# Editing a nanobody against a *Hyphomonas beringensis* HTH protein

The surface this nanobody covers is partly helix and partly loop. One helical stretch displays aromatic and acidic side chains, a loop near the N-terminus contributes prolines, and the C-terminal region adds more charged residues. The surface belongs to a DNA binding helix-turn-helix (HTH) domain-containing protein from *Hyphomonas beringensis*, and the sequence shown may be just one domain of it.

Target sequence: MEAISPIPIKDESGELRALQDVERDILQYAIDFYDGHMSEVSRRLGIGRSTLYRKVREYDLDVRAEREAS

Starting nanobody: QVQLVESGGGSVQAGGSLRLSCAASGYSLSNHIVAWFRQAPGKGDERVAVIASAFGLTNYADSVKGRFTISQDNAKNTVYLQMNSLKPEDTALYYCASRKFGYGRRTPLNWGQGTQVTVSS

In silico complex, binder last:
């Protein structure tokens, strides 16, 4: 069986995490998976490009895998 | 302590195959997203494949789709890149990278040192 939920919705105490924290983790995963191709991330997650870029700034997300910074 | 080590590079004739390995030590890849990158002379990095085995997901660059396969063996804590139908333009230094997903605040990528692949025509 694969790992069930690599992005958990509960914290260590068993309480629900703040929605912003779960969203941040989902966004970082999607950006990593789609190699920083923000149009793909936007389309797959169903959020607008402008909203996505605002959240990147808000959460200080890493938009590219680093050997050379963007 | 924490390391990614690539192996399996070498020289091969066009049309040939190689399998690269990316072995982690000091941490488990099972909750990481793992990718293979390559850097050809005079070019920036290109991501060729990614695996998030916890979700059962893989993705490939168009330039390698149908020829390269990424896979993960969690018992060996290793990710593989099977490269078939190699072309001279696949010549590059190949690296793997991983990032833990879930609970973490922004975590840095762990990078390997790279393994050279040279494809002769």

Every structure and outcome here is computed with a structural model, so the effects are plausible but untested by experiment. Residues are numbered sequentially along each chain, without an antibody numbering scheme. CDR1, CDR2 and CDR3 are the binder's variable loops, and each round builds on, and is compared with, the best design so far.

## Round 1: R99Y

The binder's Arg99, in CDR3, lies against the target's Gln28 and forms salt bridges with its Asp32 and Asp62. With tyrosine in its place, the modelled interaction gets weaker, and the edit is dropped. The variant has no reliable pose, but losing a positive charge beside two carboxylates is a likely cause.

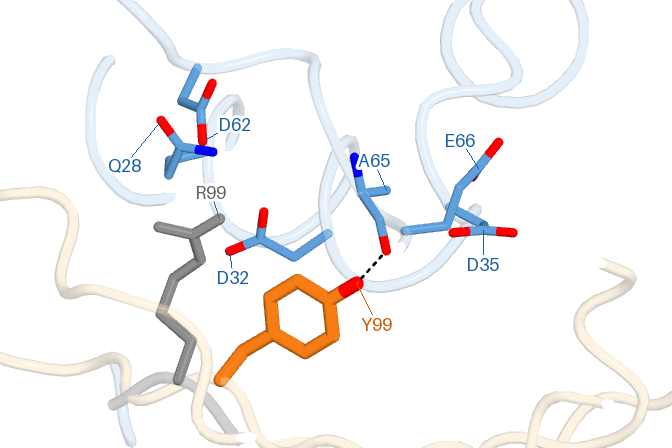
R99Y near target Gln28, Asp32 and Asp62, with the old side chain gray, the new one orange and target residues blue. Each close-up shows one of several predicted models, with close polar atoms joined by dashes; only those that persist from model to model count as bonds in the text.

## Round 2: G56E

This edit puts glutamate at the binder's Gly56, a CDR2 residue with no consistent target contact. The modelled interaction is essentially unchanged, so glycine stays. Glutamate finds no lasting partner either, which may explain the indifference, although the binder's Tyr103 loses touch with target Pro8.

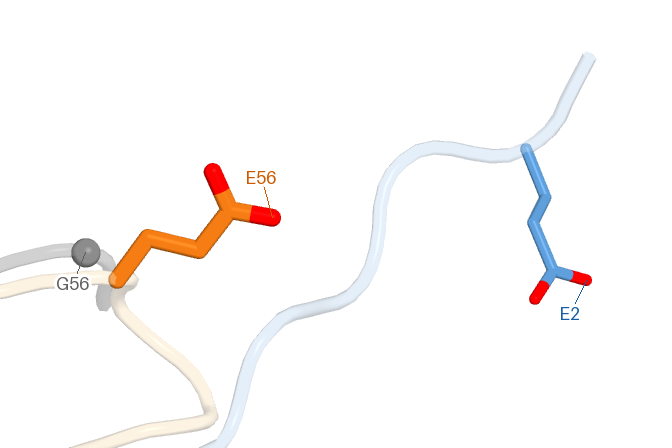
G56E, shown with the target's Glu2.

## Round 3: I33E and A54W

The binder's Ile33, in CDR1, rests on target Tyr29, Asp32 and Phe33, while its Ala54, in CDR2, meets target Pro6. Changing them to glutamate and tryptophan weakens the modelled interaction, and neither is kept. The binder can no longer be placed with confidence. Glutamate might repel target Asp32, or tryptophan might be too bulky, but a paired edit cannot separate these possibilities.

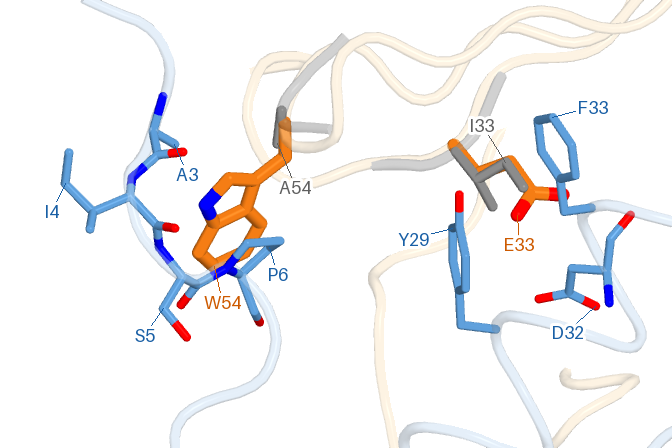
I33E and A54W laid onto the earlier pose, with target Pro6, Tyr29, Asp32 and Phe33.

## Round 4: R99S

Serine now replaces the binder's Arg99, the partner of target Gln28, Asp32 and Asp62. The modelled interaction comes out weaker, so arginine remains. No dependable pose emerges. Since a large and a small neutral side chain both fall short, arginine's charge and reach probably matter more than bulk alone.

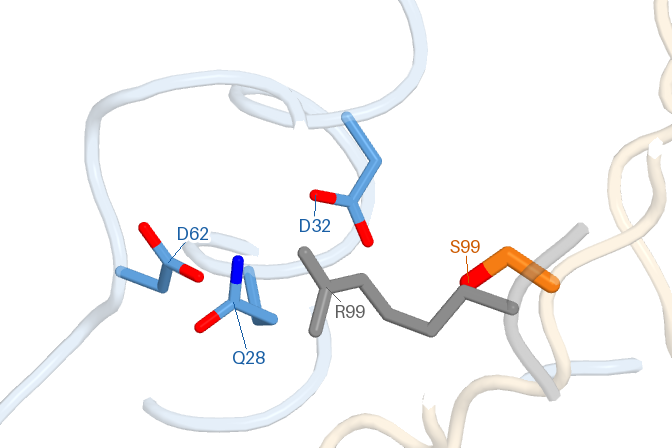
R99S beside the target's Gln28, Asp32 and Asp62.

## Round 5: I33R and F101Q

Arginine replaces the binder's Ile33, which touches target Tyr29, Asp32 and Phe33, and glutamine replaces CDR3's Phe101, which touches target Pro6 and Tyr29. Modelled strength stays about level, and the pair is set aside.

The pose shifts. The new Arg33 forms salt bridges with target Asp32 and Asp62, while Gln101 only grazes target Asp25. The binder's Arg47 trades its hydrogen bonds to the target backbone for salt bridges, and its Val50 leaves target Phe33. The added charge pairs may simply offset the lost packing and hydrogen bonds.

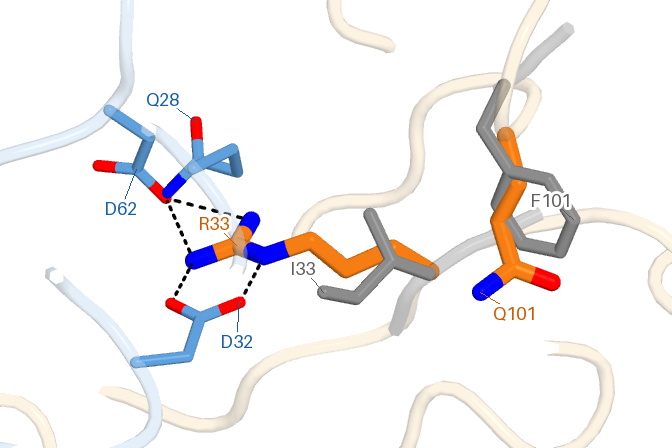
I33R and F101Q with target Gln28, Asp32 and Asp62, the old binder laid onto the new pose.

## Round 6: F55I

The binder's Phe55, in CDR2, sits against target Pro6 and Tyr29. When it becomes isoleucine, the modelled interaction gets much stronger, making this the best design so far.

Ile55 touches the same two residues, and the visible changes are in CDR3. There, Phe101 leaves target Pro6 and gains target Asp25 and Gln28, the Gly102 backbone hydrogen-bonds to that aspartate, and Tyr103 loses target Pro8. A smaller, branched side chain may preserve the hydrophobic contact while letting the neighboring loop settle against the helix.

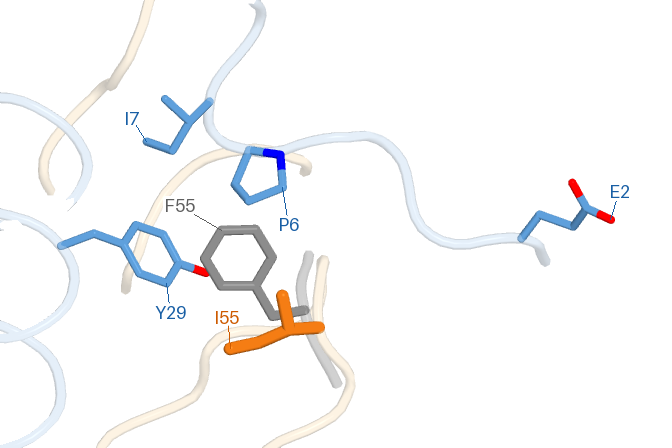
F55I with the target's Pro6, Ile7 and Tyr29.

## Round 7: I33M and F101Y

At this stage the binder's Ile33 contacts target Asp32 and Phe33, and its Phe101 contacts target Asp25, Gln28 and Tyr29. Substituting methionine and tyrosine, respectively, strengthens the modelled interaction, and both edits carry forward.

Met33 spans target Tyr29, Asp32 and Phe33. Tyr101 stays on target Tyr29 and hydrogen-bonds to target Asp32. Elsewhere, the binder's Tyr103 regains target Pro8, and framework contacts rearrange around target Arg67. Methionine's flexibility and tyrosine's hydroxyl both plausibly suit this aromatic and acidic patch, though neither can be credited alone.

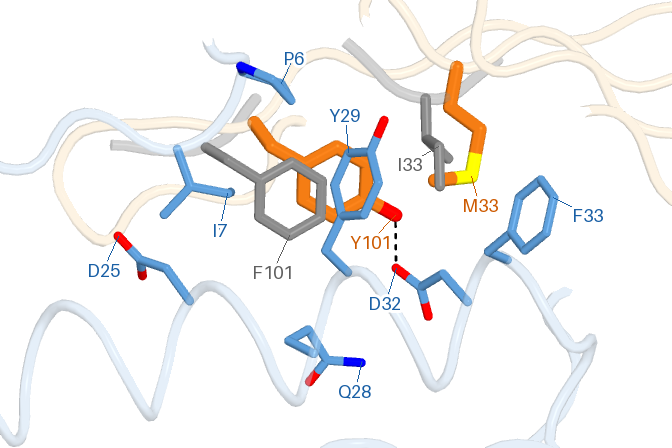
I33M and F101Y among target Asp25, Gln28, Tyr29, Asp32 and Phe33.

## Round 8: Y103P and L109N

In the binder's CDR3, proline replaces Tyr103, which lies along target Pro8, Asp11 and Glu12, and asparagine replaces Leu109, which touches target Glu66. The result is a stronger modelled interaction, and the pair joins the best design so far.

Pro103 nestles against target Pro8 and Arg17, whereas Asn109 hardly reaches target Glu66. Proline restricts the backbone and may hold the loop in a useful shape, and asparagine may suit an acidic neighborhood better than leucine. Their separate contributions are unknown.

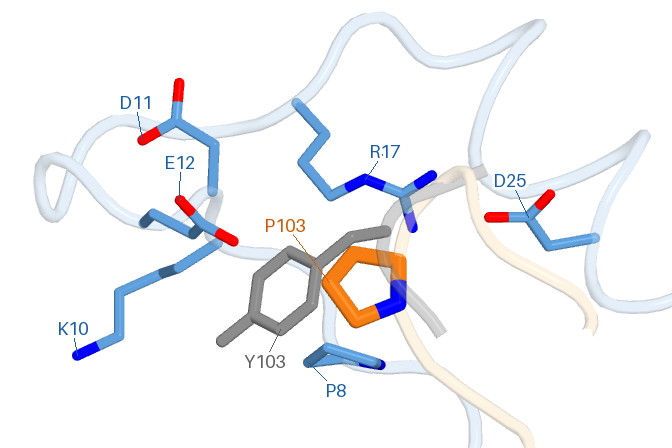
Y103P near the target's Pro8, Asp11, Glu12 and Arg17.

## Round 9: Y101Q and N109Y

The binder's Tyr101, which touches target Tyr29 and hydrogen-bonds to target Asp32, becomes glutamine. Its Asn109, just brushing target Glu66, becomes tyrosine. Together the edits weaken the modelled interaction and are discarded.

Gln101 keeps target Tyr29 but loses the aspartate. Tyr109 gains a hydrogen bond to target Glu66, and the binder's Arg106 gains packing against target Asp62. These additions apparently fail to repay the loss of the ring and hydrogen bond at position 101.

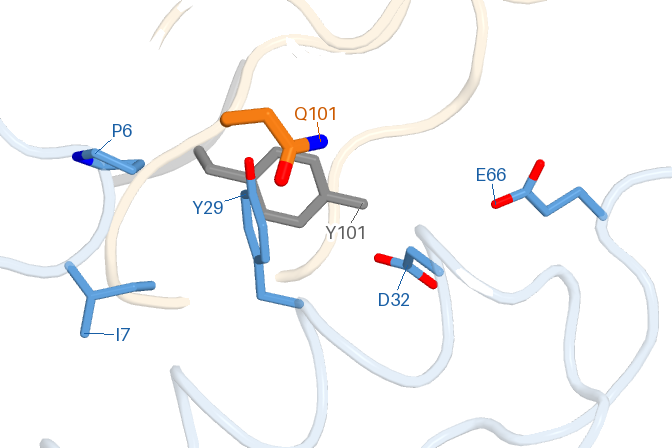
Y101Q with target Tyr29, Asp32 and Glu66.

## Round 10: A54I and T58P

Two CDR2 residues change: Ala54, against target Pro6, becomes isoleucine, and Thr58, at the edge of target Phe33, becomes proline. The modelled interaction weakens sharply, and both edits are dropped.

Ile54 reaches target Ile4 as well as Pro6, and Pro58 remains marginal. However, the binder's Ile55, Tyr101 and Gly104 lose contacts with target Tyr29, Asp32 and Asp25, respectively. Extra bulk or a constrained backbone may disturb the fit along the helix.

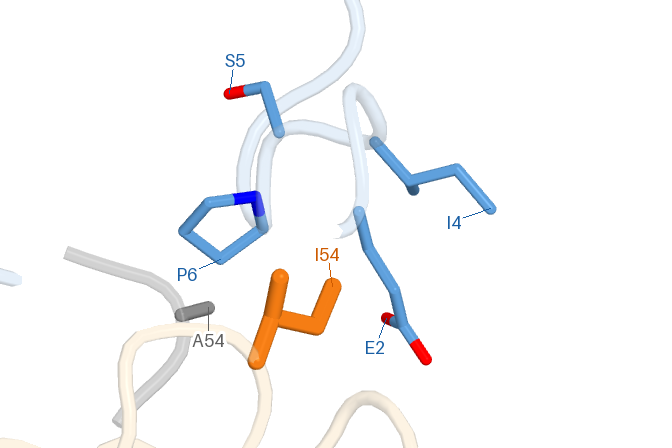
A54I beside the target's Ile4, Ser5 and Pro6.

## Round 11: A52K and G104Y

The binder's Ala52, in CDR2, touches target Phe33, and its Gly104, in CDR3, makes a backbone hydrogen bond to target Asp25. With lysine and tyrosine at these positions, the modelled interaction is far weaker, so the small residues stay. There is no trustworthy pose to inspect, but either large side chain could crowd a closely fitting surface.

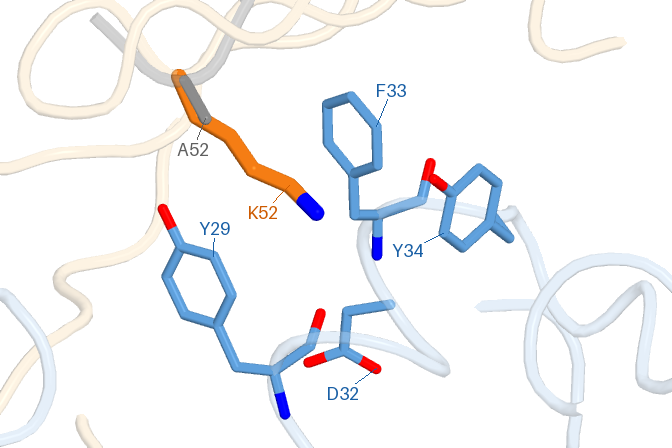
A52K laid onto the earlier pose, with target Tyr29, Asp32, Phe33 and Tyr34.

## Round 12: A54P and G104P

Prolines replace the binder's Ala54, next to target Pro6, and Gly104, whose backbone bonds to target Asp25. Modelled strength falls, and neither is retained.

In a shifted pose, Pro54 only skims target Ile4 and Pro6, and Pro104 skims target Glu12. The binder's Ile55 and Pro103 come off target Pro6 and Pro8, although its Arg99 gains a salt bridge to target Asp62. Proline lacks both a backbone NH and glycine's freedom, which may account for the lost bond at position 104.

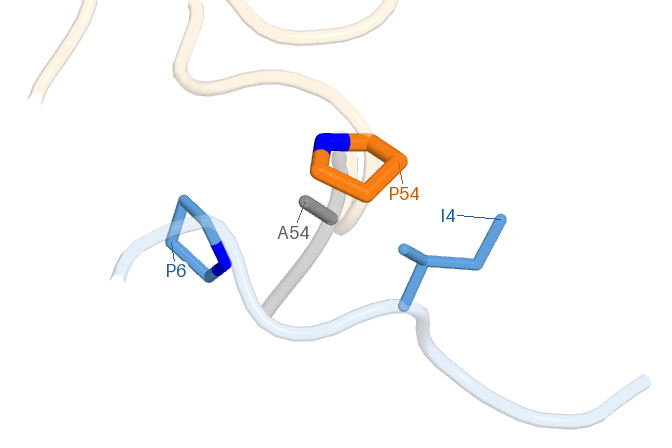
A54P with target Ile4 and Pro6.

## Round 13: A54G and Y101L

Glycine removes the methyl group with which the binder's Ala54 meets target Pro6, and leucine replaces its Tyr101, the partner of target Tyr29 and Asp32. A much weaker modelled interaction follows, leaving the best design so far unchanged.

Gly54 makes no persistent contact. Leu101 touches target Pro6 and Tyr29 but has no side-chain donor for the aspartate, and the binder's Ile55 loses target Tyr29. Reduced packing and the missing hydrogen bond may both contribute.

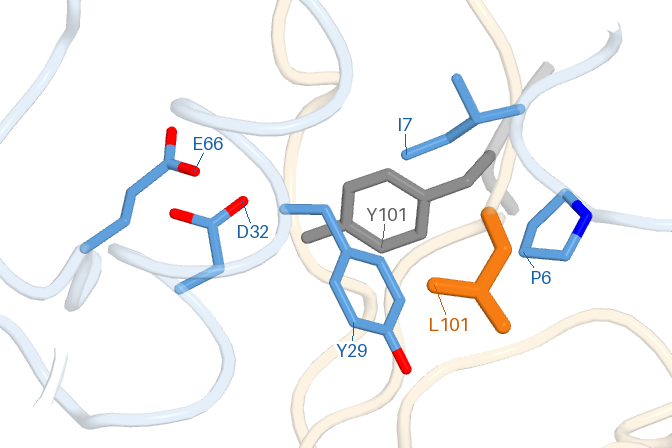
Y101L near target Pro6, Tyr29 and Asp32.

## Round 14: I55L and L57S

In CDR2, Ile55 lies on target Pro6 and Tyr29, and Leu57 lies on target Phe33. Turning them into leucine and serine makes the modelled interaction weaker, and the pair is not kept.

Both new residues retain those partners, so the local contacts explain little, though the binder's Gly104 loses its bond to target Asp25. Serine may cover the aromatic ring less well, or leucine's different branching may alter the fit.

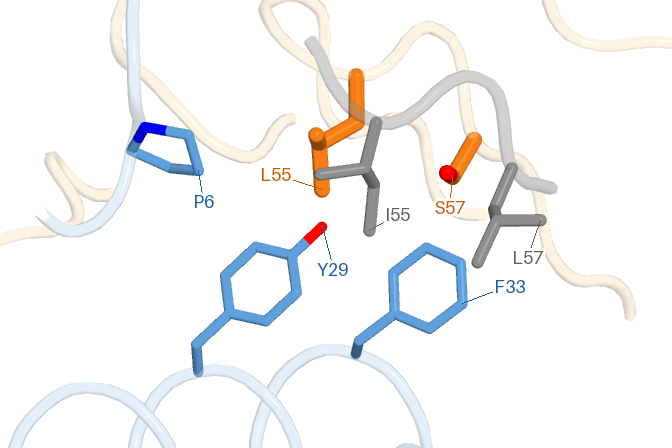
I55L and L57S with the target's Pro6, Tyr29 and Phe33.

## Round 15: Y101H

Histidine takes the place of the binder's Tyr101, which contacts target Tyr29 and hydrogen-bonds to target Asp32. The modelled interaction holds roughly steady, and tyrosine stays. His101 reproduces both contacts, while the binder's Arg106 adds packing against target Asp62. This single edit suggests that either ring can serve because each carries a hydrogen-bond donor.

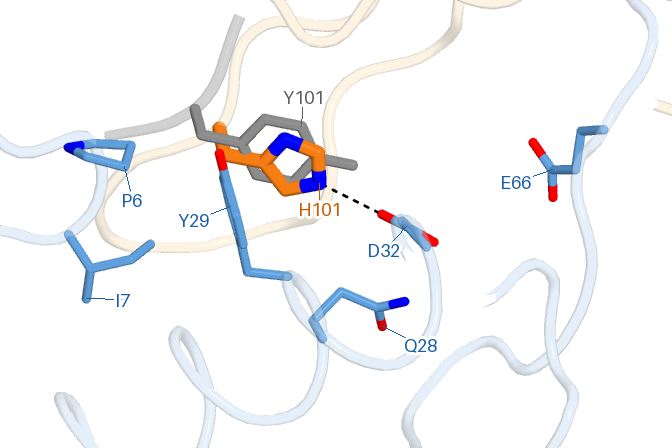
Y101H beside target Gln28, Tyr29 and Asp32.

## Round 16: L57Y

The binder's Leu57, resting on target Phe33, changes to tyrosine. This greatly weakens the modelled interaction, so leucine is retained. The variant's placement is too uncertain to read contacts from, but a longer, rigid side chain may not fit beside the target's ring.

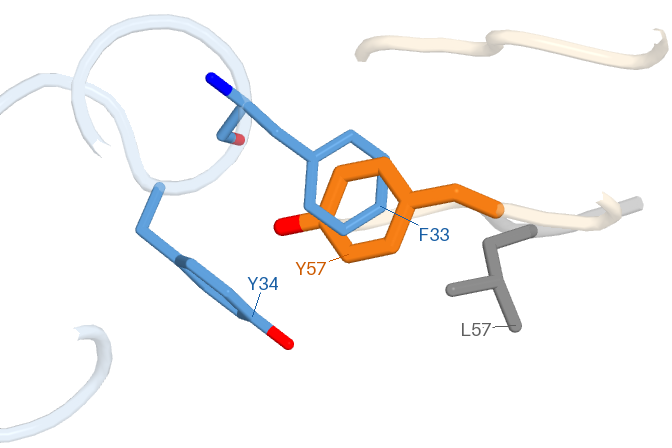
L57Y laid onto the earlier pose, with target Phe33 and Tyr34.

## Round 17: A54R and G104S

Arginine replaces the binder's Ala54, which touches target Pro6, and serine replaces its Gly104, which bonds to target Asp25. The modelled interaction gets weaker, and both edits are left behind.

The pose moves, with Arg54 on target Ile4 and Ser104 lacking a steady partner. The binder's Phe37 and Arg99 gain contacts, but its Ala52 loses target Phe33 and its Ile55 loses target Pro6 and Tyr29. Disrupted CDR2 packing is a likely cost, and either edit could be responsible.

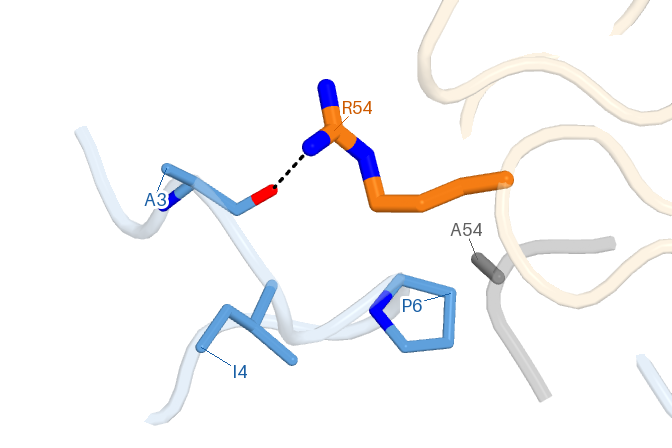
A54R near the target's Ala3, Ile4 and Pro6.

## The resulting design: I33M, F55I, F101Y, Y103P and L109N

The overall best is the design from round 8, which includes the edits of rounds 6 and 7. Its modelled interaction is much stronger than the starting nanobody's, and its interface is predicted with moderate confidence.

Final nanobody: QVQLVESGGGSVQAGGSLRLSCAASGYSLSNHMVAWFRQAPGKGDERVAVIASAIGLTNYADSVKGRFTISQDNAKNTVYLQMNSLKPEDTALYYCASRKYGPGRRTPNNWGQGTQVTVSS

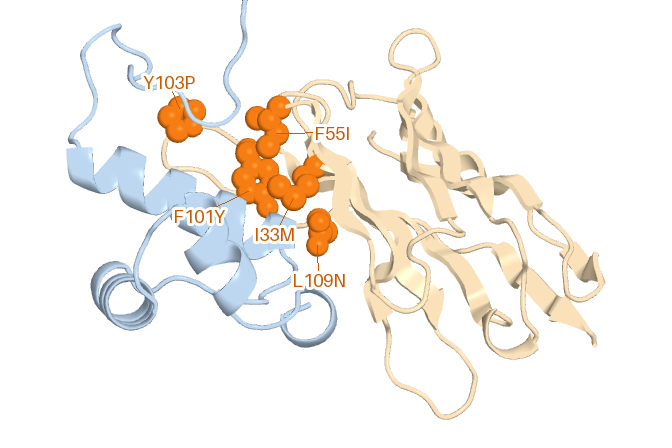
The whole final complex, with the target pale blue, the binder pale orange and side chains that differ from the start as orange spheres.

## What this target wants from a binder

The predictions favor modestly sized hydrophobic side chains over the target's Pro6, Tyr29 and Phe33, supplied by the binder's Met33, Val50, Ala52, Ala54, Ile55 and Leu57. Single edits give the clearest guidance: isoleucine is strongly preferred to phenylalanine at position 55, and leucine to tyrosine at 57.

Facing the target's acidic residues, they favor positive charges and hydrogen-bond donors. Binder position 101 suits tyrosine or histidine, which can lie against target Tyr29 while bonding to target Asp32. Position 99 prefers arginine to tyrosine or serine. In the final model it pairs with target Glu66, while the binder's Arg106 pairs with target Asp32 and Asp62. The framework takes part too, with Arg47 bonding to the target backbone and Phe37 and Asp45 meeting target Arg67.

The predictions also support proline at binder position 103, against target Pro8 and Arg17, together with asparagine at 109. Alanine at 52 and 54 and glycine at 104 look worth keeping, since every variant that changes them has a weaker modelled interaction, although each includes a second edit. Avoid added bulk at the CDR2 contact positions, and be wary of edits that gain a peripheral contact while loosening the fit on the target's aromatic helix.